# Mutating a nanobody against an Oceanobacillus LXG domain-containing protein

The surface this nanobody covers is almost entirely helical, and it mixes hydrophobic side chains with polar and charged ones. It belongs to an LXG domain-containing protein from Oceanobacillus, and the sequence shown may be a single domain of that protein. Every gain, loss or lack of change described here is a computed estimate rather than a measurement, as is every structure.

Target sequence: MPLSDNYKATDLALVMQEYERLFSATEKVFQMADTAQFELQGNAILEINGALENLSILNRKKKDADAVKPINEDIRRHMF

Starting nanobody: QVQLQESGGGLVQAGSSLRLACAATGSIVSRYSTGWYRQAPGKQRGMVAIIYRMGYELYADSVKGRFTISRDNAKNTVYLQMNSLKPEDTATYYCHAERIGGPFDPDGNIDYWGQGTQVTVSS

Predicted complex (target, then binder):
Amino acid sequence: MPLSDNYKATDLALVMQEYERLFSATEKVFQMADTAQFELQGNAILEINGALENLSILNRKKKDADAVKPINEDIRRHMF
Amino acid sequence: QVQLQESGGGLVQAGSSLRLACAATGSIVSRYSTGWYRQAPGKQRGMVAIIYRMGYELYADSVKGRFTISRDNAKNTVYLQMNSLKPEDTATYYCHAERIGGPFDPDGNIDYWGQGTQVTVSS
């Protein structure tokens, strides 16, 4: 599905920052598993949670914007 | 050690096209967001185009519809196709790669810059 189905087009740069944050945190998670060094697991969990919270807020803004739709629903099918 | 090397700049007339390439050492293009910035004399460096790791492309308003960013992960290279060039596109163009981390990432943001390639567009 296009990102604009879930986020406002004007927010997509902010959305991409959070996606990049998730990529970086996920790389750290696999690195910790691969090296058996877990001292920074809390940091990775906070990063993932923070990014998902921010994405949830951006998604809510899109849903709220979509809920304010034009009431005049008949205009399009007629070229009146 | 990451190094970025731009190529493809030059002097062209308005309306012409150029293609910039940025060759990277290592697997930068698949593991970092990559992009192009430009700086004209007396101006601050500004974003031209970014391609994020998931493939989403972001463009400055001044270049939308004229410039296209792309990447070739196998060659570890990012490209900027510049069409319908204007004198205001004259600048030094820099390749940029960035690993974005949030406030709890102990590495923070890590970024690398190329040395730049000159693009000059005459009227």

Residues are numbered sequentially along each chain, without an antibody numbering scheme. At the start, the binder's CDR2 lies against target L3, L12, M16, Y19 and F23 and reaches target E20, S24 and E27. Its CDR3 covers target E20, R21, S24 and K28, along with target N43, L46 and E47. Below, target residues are identified as such, and all others are the binder's. The starting nanobody is the first running best.

1. How does the double mutant I100T/P106S compare with the starting nanobody? It is predicted to bind much worse. In CDR3, T100 keeps the isoleucine's contact with target E20 and its backbone hydrogen bond to target S24. S106 exchanges the proline's light contact with target L40 and N43 for a hydrogen bond to target K28, while Y56 loses target L3. The new bond may be poor compensation for lost nonpolar surface and loop stiffness, but the two mutations cannot be judged separately here.

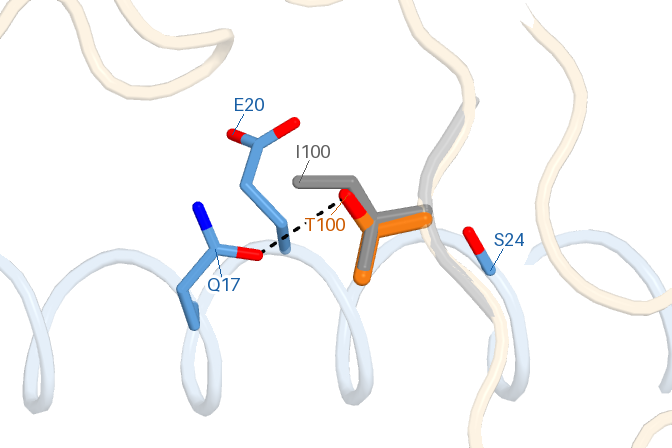
I100T is shown with target Q17, E20 and S24, with the old side chain in gray, the new one in orange and the target's residues in blue. In every panel, a dashed line is a polar contact in that particular model; the text counts only contacts that most of the models share.

2. What does G102A/F104Y do in CDR3? The pair is predicted to destabilize the complex severely. In the running best, G102 hydrogen-bonds through its backbone to target E47, and F104 makes backbone hydrogen bonds to target N43 and E47 while resting against target L46 and E47. The mutant cannot be placed reliably on the target, so its contacts are unknown. Either the added methyl or the added hydroxyl could be hard to accommodate.

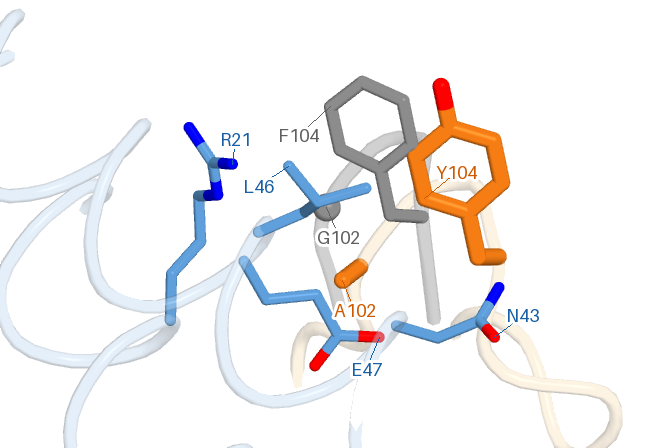
G102A/F104Y is shown with target R21, N43, L46 and E47.

3. What follows from S33A/T34I in CDR1? This mutant is predicted to bind better, and it becomes the running best. Position 33 only grazes target E20 as either serine or alanine, and position 34 has no lasting target contact before or after. Nearby, however, R31 gains a salt bridge with target E27. The mutations may act indirectly by changing how CDR1 sits, although neither can be credited alone.

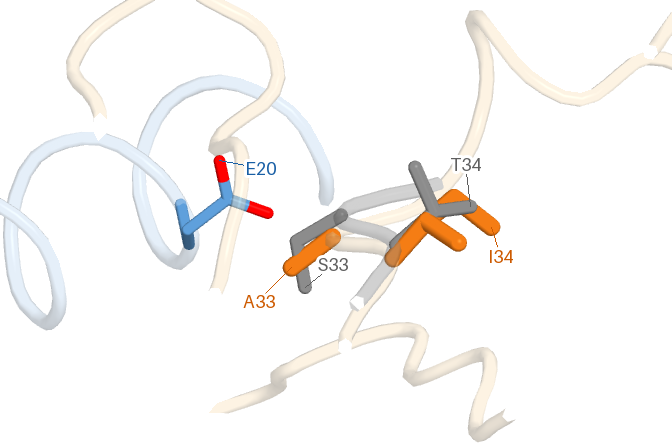
S33A/T34I is shown with target E20.

4. How does CDR3 respond to G101V? The mutation is predicted to stabilize the complex and is carried forward. Glycine only brushes target S24 and E47, and valine adds just a light touch on target R21. The clearer changes lie further along the loop: D105 gains a salt bridge with target K28 and loses its like-charge approach to target E47, while P106 settles against target N43. A branched residue restricts the backbone, which may favor this arrangement.

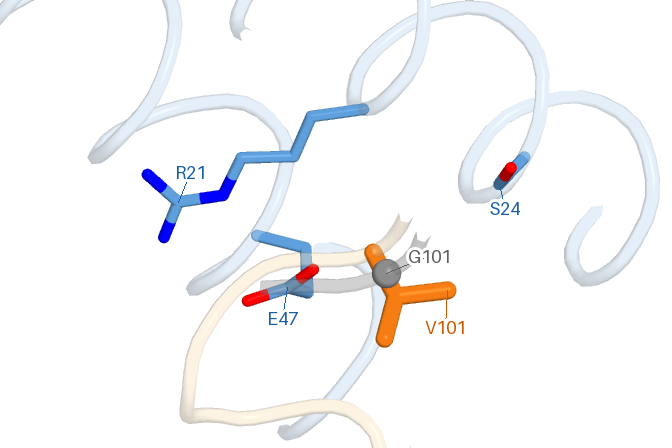
G101V appears with target R21, S24 and E47.

5. What happens one position along, with G102E? Binding is predicted to be much worse, so glycine stays. The glutamate forms a salt bridge with target K28, but the backbone hydrogen bond to target E47 disappears. R99 loses its hydrogen bond and packing at target S24, which I100 and P103 now lie against, and Y56 picks up target L3. The interface appears to rearrange, at a cost that the new charge pair does not repay.

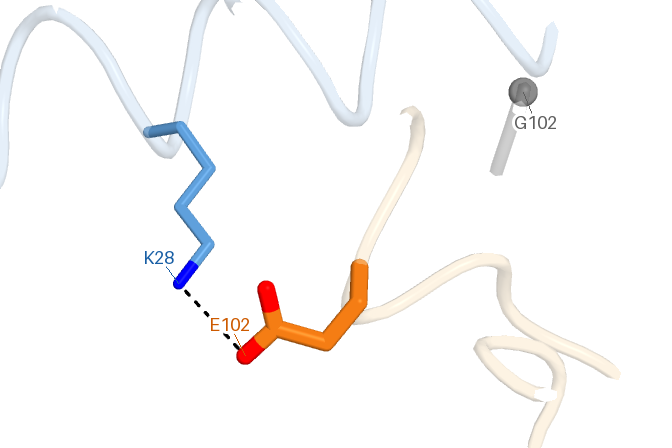
G102E is shown with target K28, with the old binder laid onto the new pose.

6. Does Y32K in CDR1 make a difference? It is predicted to destabilize the complex greatly and is dropped. The tyrosine makes only glancing contact with target E20, and the lysine mutant has no dependable modelled position on the target. So slight a contact does not explain the loss. The aromatic ring may support the nanobody's own loops in a way that a flexible, charged chain cannot.

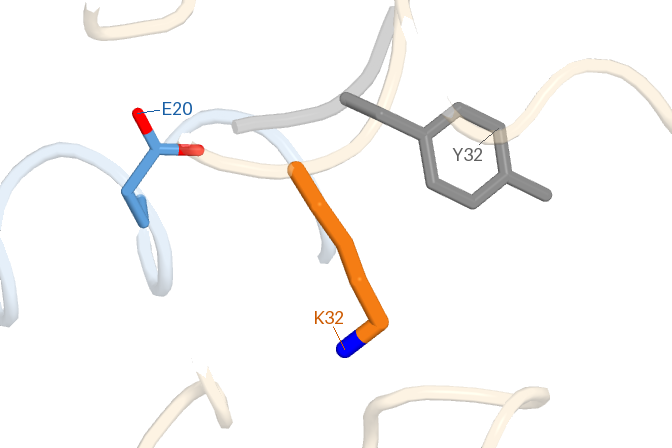
Y32K is drawn with target E20.

7. What is the effect of trimming one carbon with I100V? Predicted binding is essentially unchanged, and the running best keeps isoleucine. Valine preserves the packing against target E20 and the backbone hydrogen bond to target S24. It gives up contact with target Q17, while A33 comes to rest against target E20. The extra carbon seems dispensable when a branched hydrophobic residue maintains the other contacts.

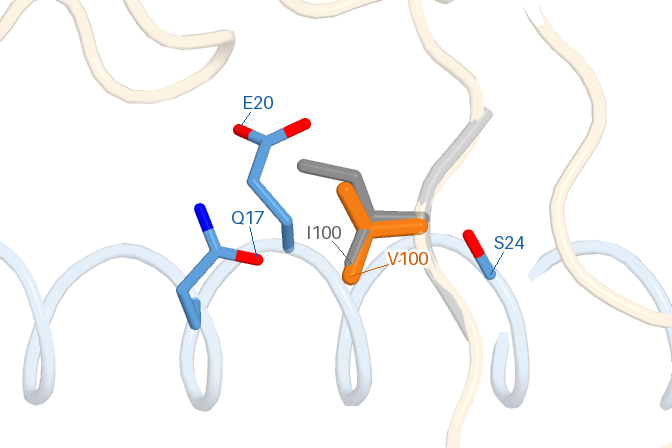
I100V is shown with target Q17, E20 and S24.

8. How does G102D/P106S fare? This CDR3 mutant is predicted to bind far worse. In the running best, G102 makes its backbone hydrogen bond to target E47, and P106 lies against target L40 and N43. No trustworthy arrangement emerges for the mutant complex. Glycine and proline both have unusual backbone preferences, so replacing them plausibly alters the loop's shape, though the share due to each is unknown.

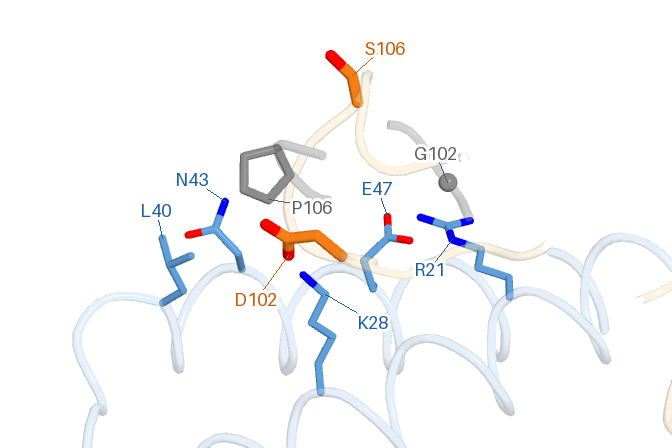
The G102D/P106S mutant is laid onto the earlier design's pose, with target R21, K28, L40, N43 and E47.

9. What does P103A do to the complex? A large destabilization is predicted, and proline is retained. P103 only skims target R21 and E47, yet the alanine mutant cannot be positioned with confidence. Direct contacts do not account for this. A reasonable inference is that the proline ring shapes the backbone between G102 and F104, both of which hydrogen-bond to the target.

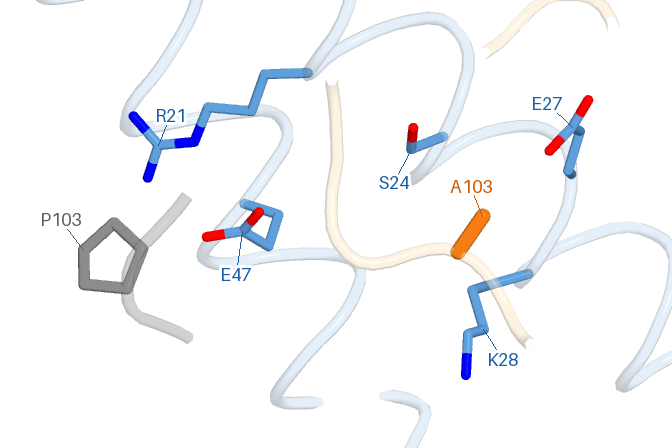
The P103A mutant is laid onto the earlier design's pose, with target R21, S24, E27, K28 and E47.

10. What comes of removing a CDR3 charge with R99L? The mutant is predicted to bind worse. Arginine sits near the like charge of target K28, but it also lies against target S24, hydrogen-bonds to that residue's backbone and forms a salt bridge with target E27. Leucine has only marginal contact with target S24 and E27. D105 also loses its packing on target E47 while their negative charges come close. The arginine's interactions apparently outweigh any repulsion it suffers.

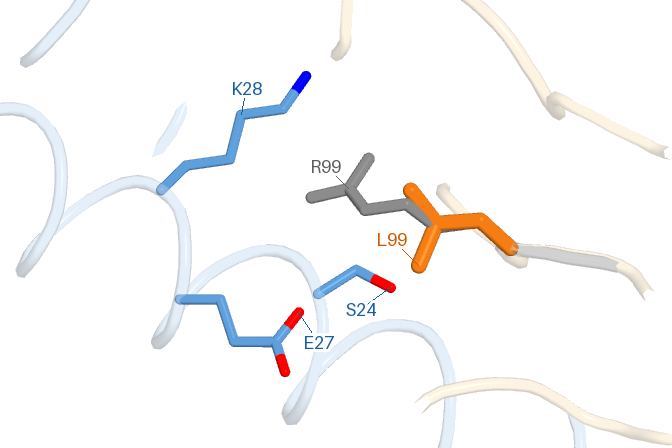
R99L appears with target S24, E27 and K28.

11. How does a small polar residue do there, in R99T? It too is predicted to destabilize the complex, so arginine remains. Threonine scarcely reaches target S24 and reproduces neither the hydrogen bond nor the salt bridge with target E27. Together, the leucine and threonine mutants suggest that this position needs length combined with a positively charged, hydrogen-bonding tip.

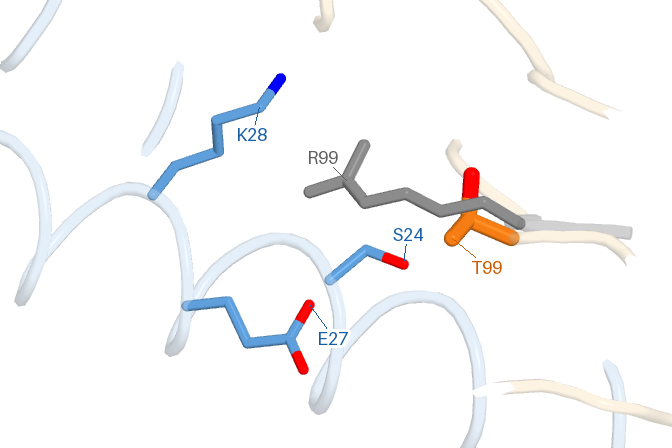
R99T is drawn with target S24, E27 and K28.

12. What happens when Y52A/F104Q replaces an aromatic residue in each of CDR2 and CDR3? Much worse binding is predicted. A52 still contacts target M16 and E20, and Q104 keeps the backbone hydrogen bonds to target N43 and E47 as well as the packing against target L46 and E47. Elsewhere, D105 stops resting on target E47. These largely unchanged partners explain little. The rings probably bury more surface than their replacements, but which ring matters more is unresolved.

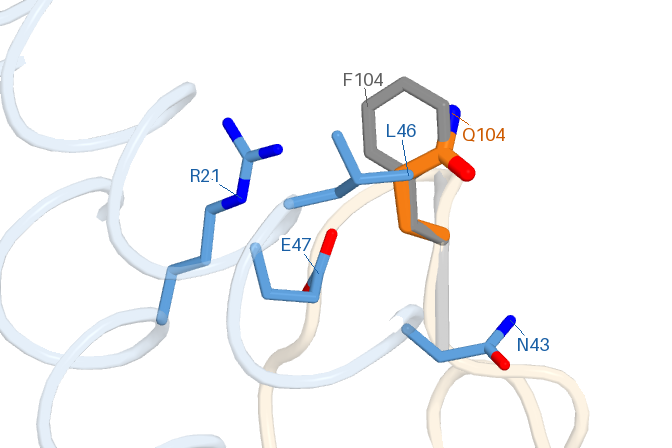
F104Q is shown with target R21, N43, L46 and E47.

13. How does P106K compare with the running best? It is predicted to bind far worse. Proline lies against both target L40 and target N43, whereas lysine keeps only the asparagine. Losing the hydrophobic contact and the ring's restraint on CDR3 could both contribute. That reading also fits the two double mutants containing P106S, although neither isolates this position.

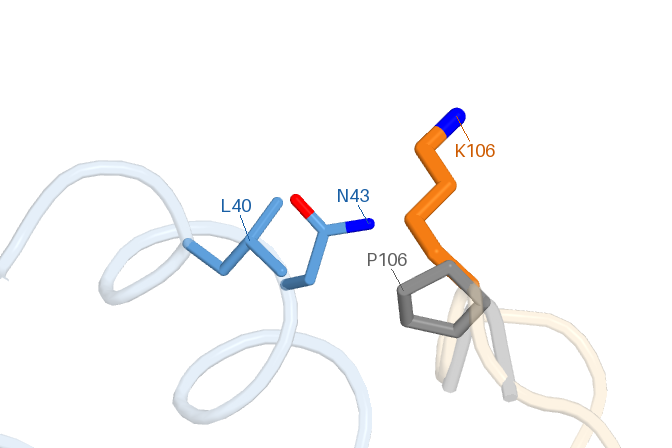
P106K appears with target L40 and N43.

14. What does R53V change in CDR2? The mutation is predicted to destabilize the complex and is not kept. Valine retains the backbone hydrogen bond to target E20 and the packing against target E20 and F23. It loses the arginine's salt bridges with target E20 and E27, along with its hydrogen bonds to target S24 and the backbone of target E20. Neighboring M54 also loses target L3 and F23. The arginine seems both to satisfy this acidic patch and to help seat its neighbor.

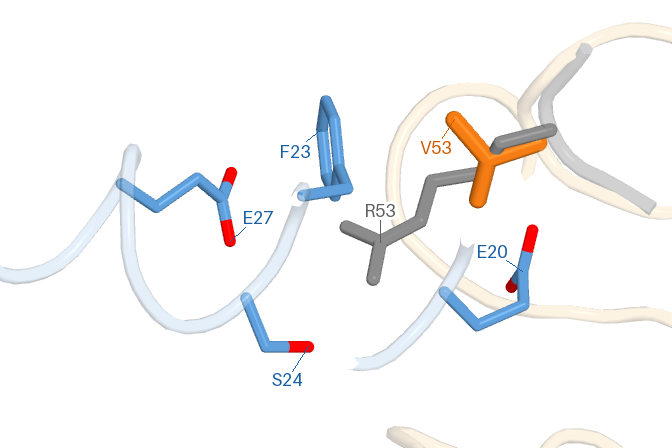
R53V is shown with target E20, F23, S24 and E27.

15. How does an uncharged polar side chain fare in G102N? The mutant is predicted to bind much worse. It has no convincing placement on the target, so the fate of the glycine's hydrogen bond to target E47 cannot be read. Because asparagine is neutral, negative charge cannot be the whole problem at this position. Limited room, or a backbone conformation suited to glycine, is more likely.

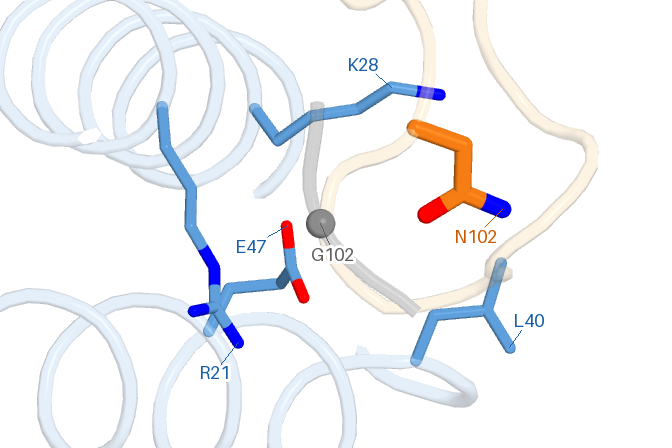
The G102N mutant is laid onto the earlier design's pose, with target R21, K28, L40 and E47.

16. What is the effect of I28S in CDR1? It is predicted to bind better and becomes the running best. Neither isoleucine nor serine has a persistent contact with the target. The only contact change is that D105 comes near the like charge of target E47, which would not be expected to help. The contacts therefore leave this gain unexplained, though an effect on CDR1's shape is possible.

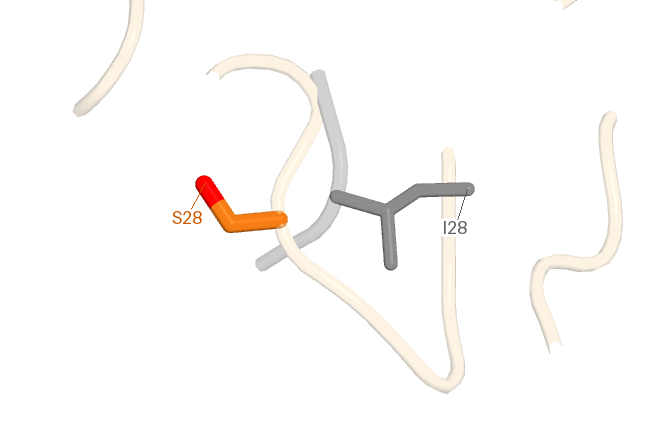
I28S is shown with no target residue close enough to be drawn.

17. What does a hydrophobic side chain do in G102V? It is predicted to destabilize the complex strongly, and glycine stays. Valine lies against target S24, A25 and E47, while P103 gains packing on target E47 and F104 on target K28 and L40. As with G102E, however, the backbone hydrogen bond to target E47 is lost, and R99 lets go of target S24. Added packing apparently cannot replace the loop geometry that glycine permits.

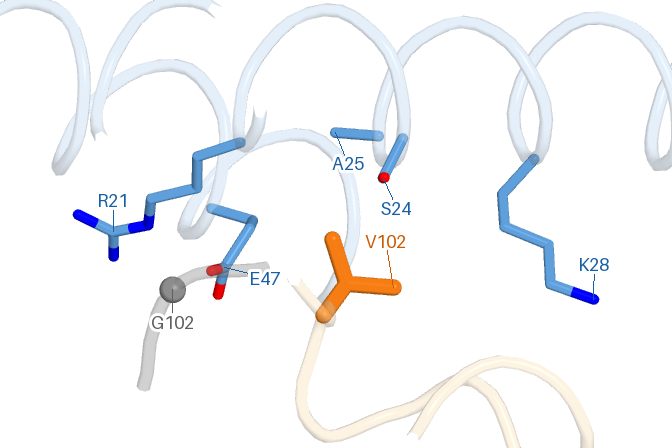
G102V is shown with target R21, S24, A25, K28 and E47, with the old binder laid onto the new pose.

The best design overall is I28S/S33A/T34I/G101V. It is predicted to bind far better than the starting nanobody, and its interface is modelled with confidence.

Final sequence: QVQLQESGGGLVQAGSSLRLACAATGSSVSRYAIGWYRQAPGKQRGMVAIIYRMGYELYADSVKGRFTISRDNAKNTVYLQMNSLKPEDTATYYCHAERIVGPFDPDGNIDYWGQGTQVTVSS

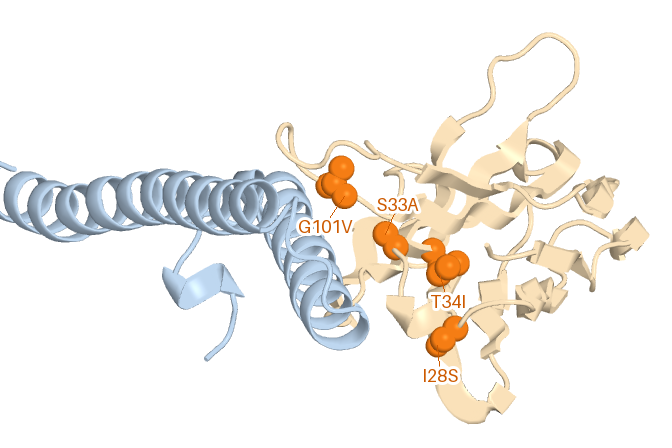
The whole final complex is shown with the target in pale blue, the binder in pale orange and the side chains that differ from the start as orange spheres.

Against this target, the predictions favor long, positively charged side chains facing the patch formed by target E20, S24 and E27. R53 and R99 supply salt bridges and hydrogen bonds that the shorter replacements tried cannot, and R31 adds a salt bridge. Target K28 is met by the acidic D105 and D107. On the hydrophobic patch of target L3, L12, M16, Y19 and F23, the models place the large side chains of Y52, M54 and Y56, although none is mutated alone.

In CDR3, the predictions favor preserving shape: glycine at 102, proline at 103 and 106, and a branched hydrophobic residue, isoleucine or valine, at 100. The backbones of G102 and F104 hydrogen-bond to target E47. Phenylalanine is the cautious choice at 104, where replacements appear only in double mutants.

The predicted gains come from positions with little or no direct contact, namely S28, the A33/I34 pair and V101. Light contact does not make a position free to change, however, as Y32K and P103A show. The predictions argue against adding a side chain at 102, removing the CDR3 prolines or the arginines at 53 and 99, and accepting a new salt bridge or extra packing at the expense of the loop's existing hydrogen bonds.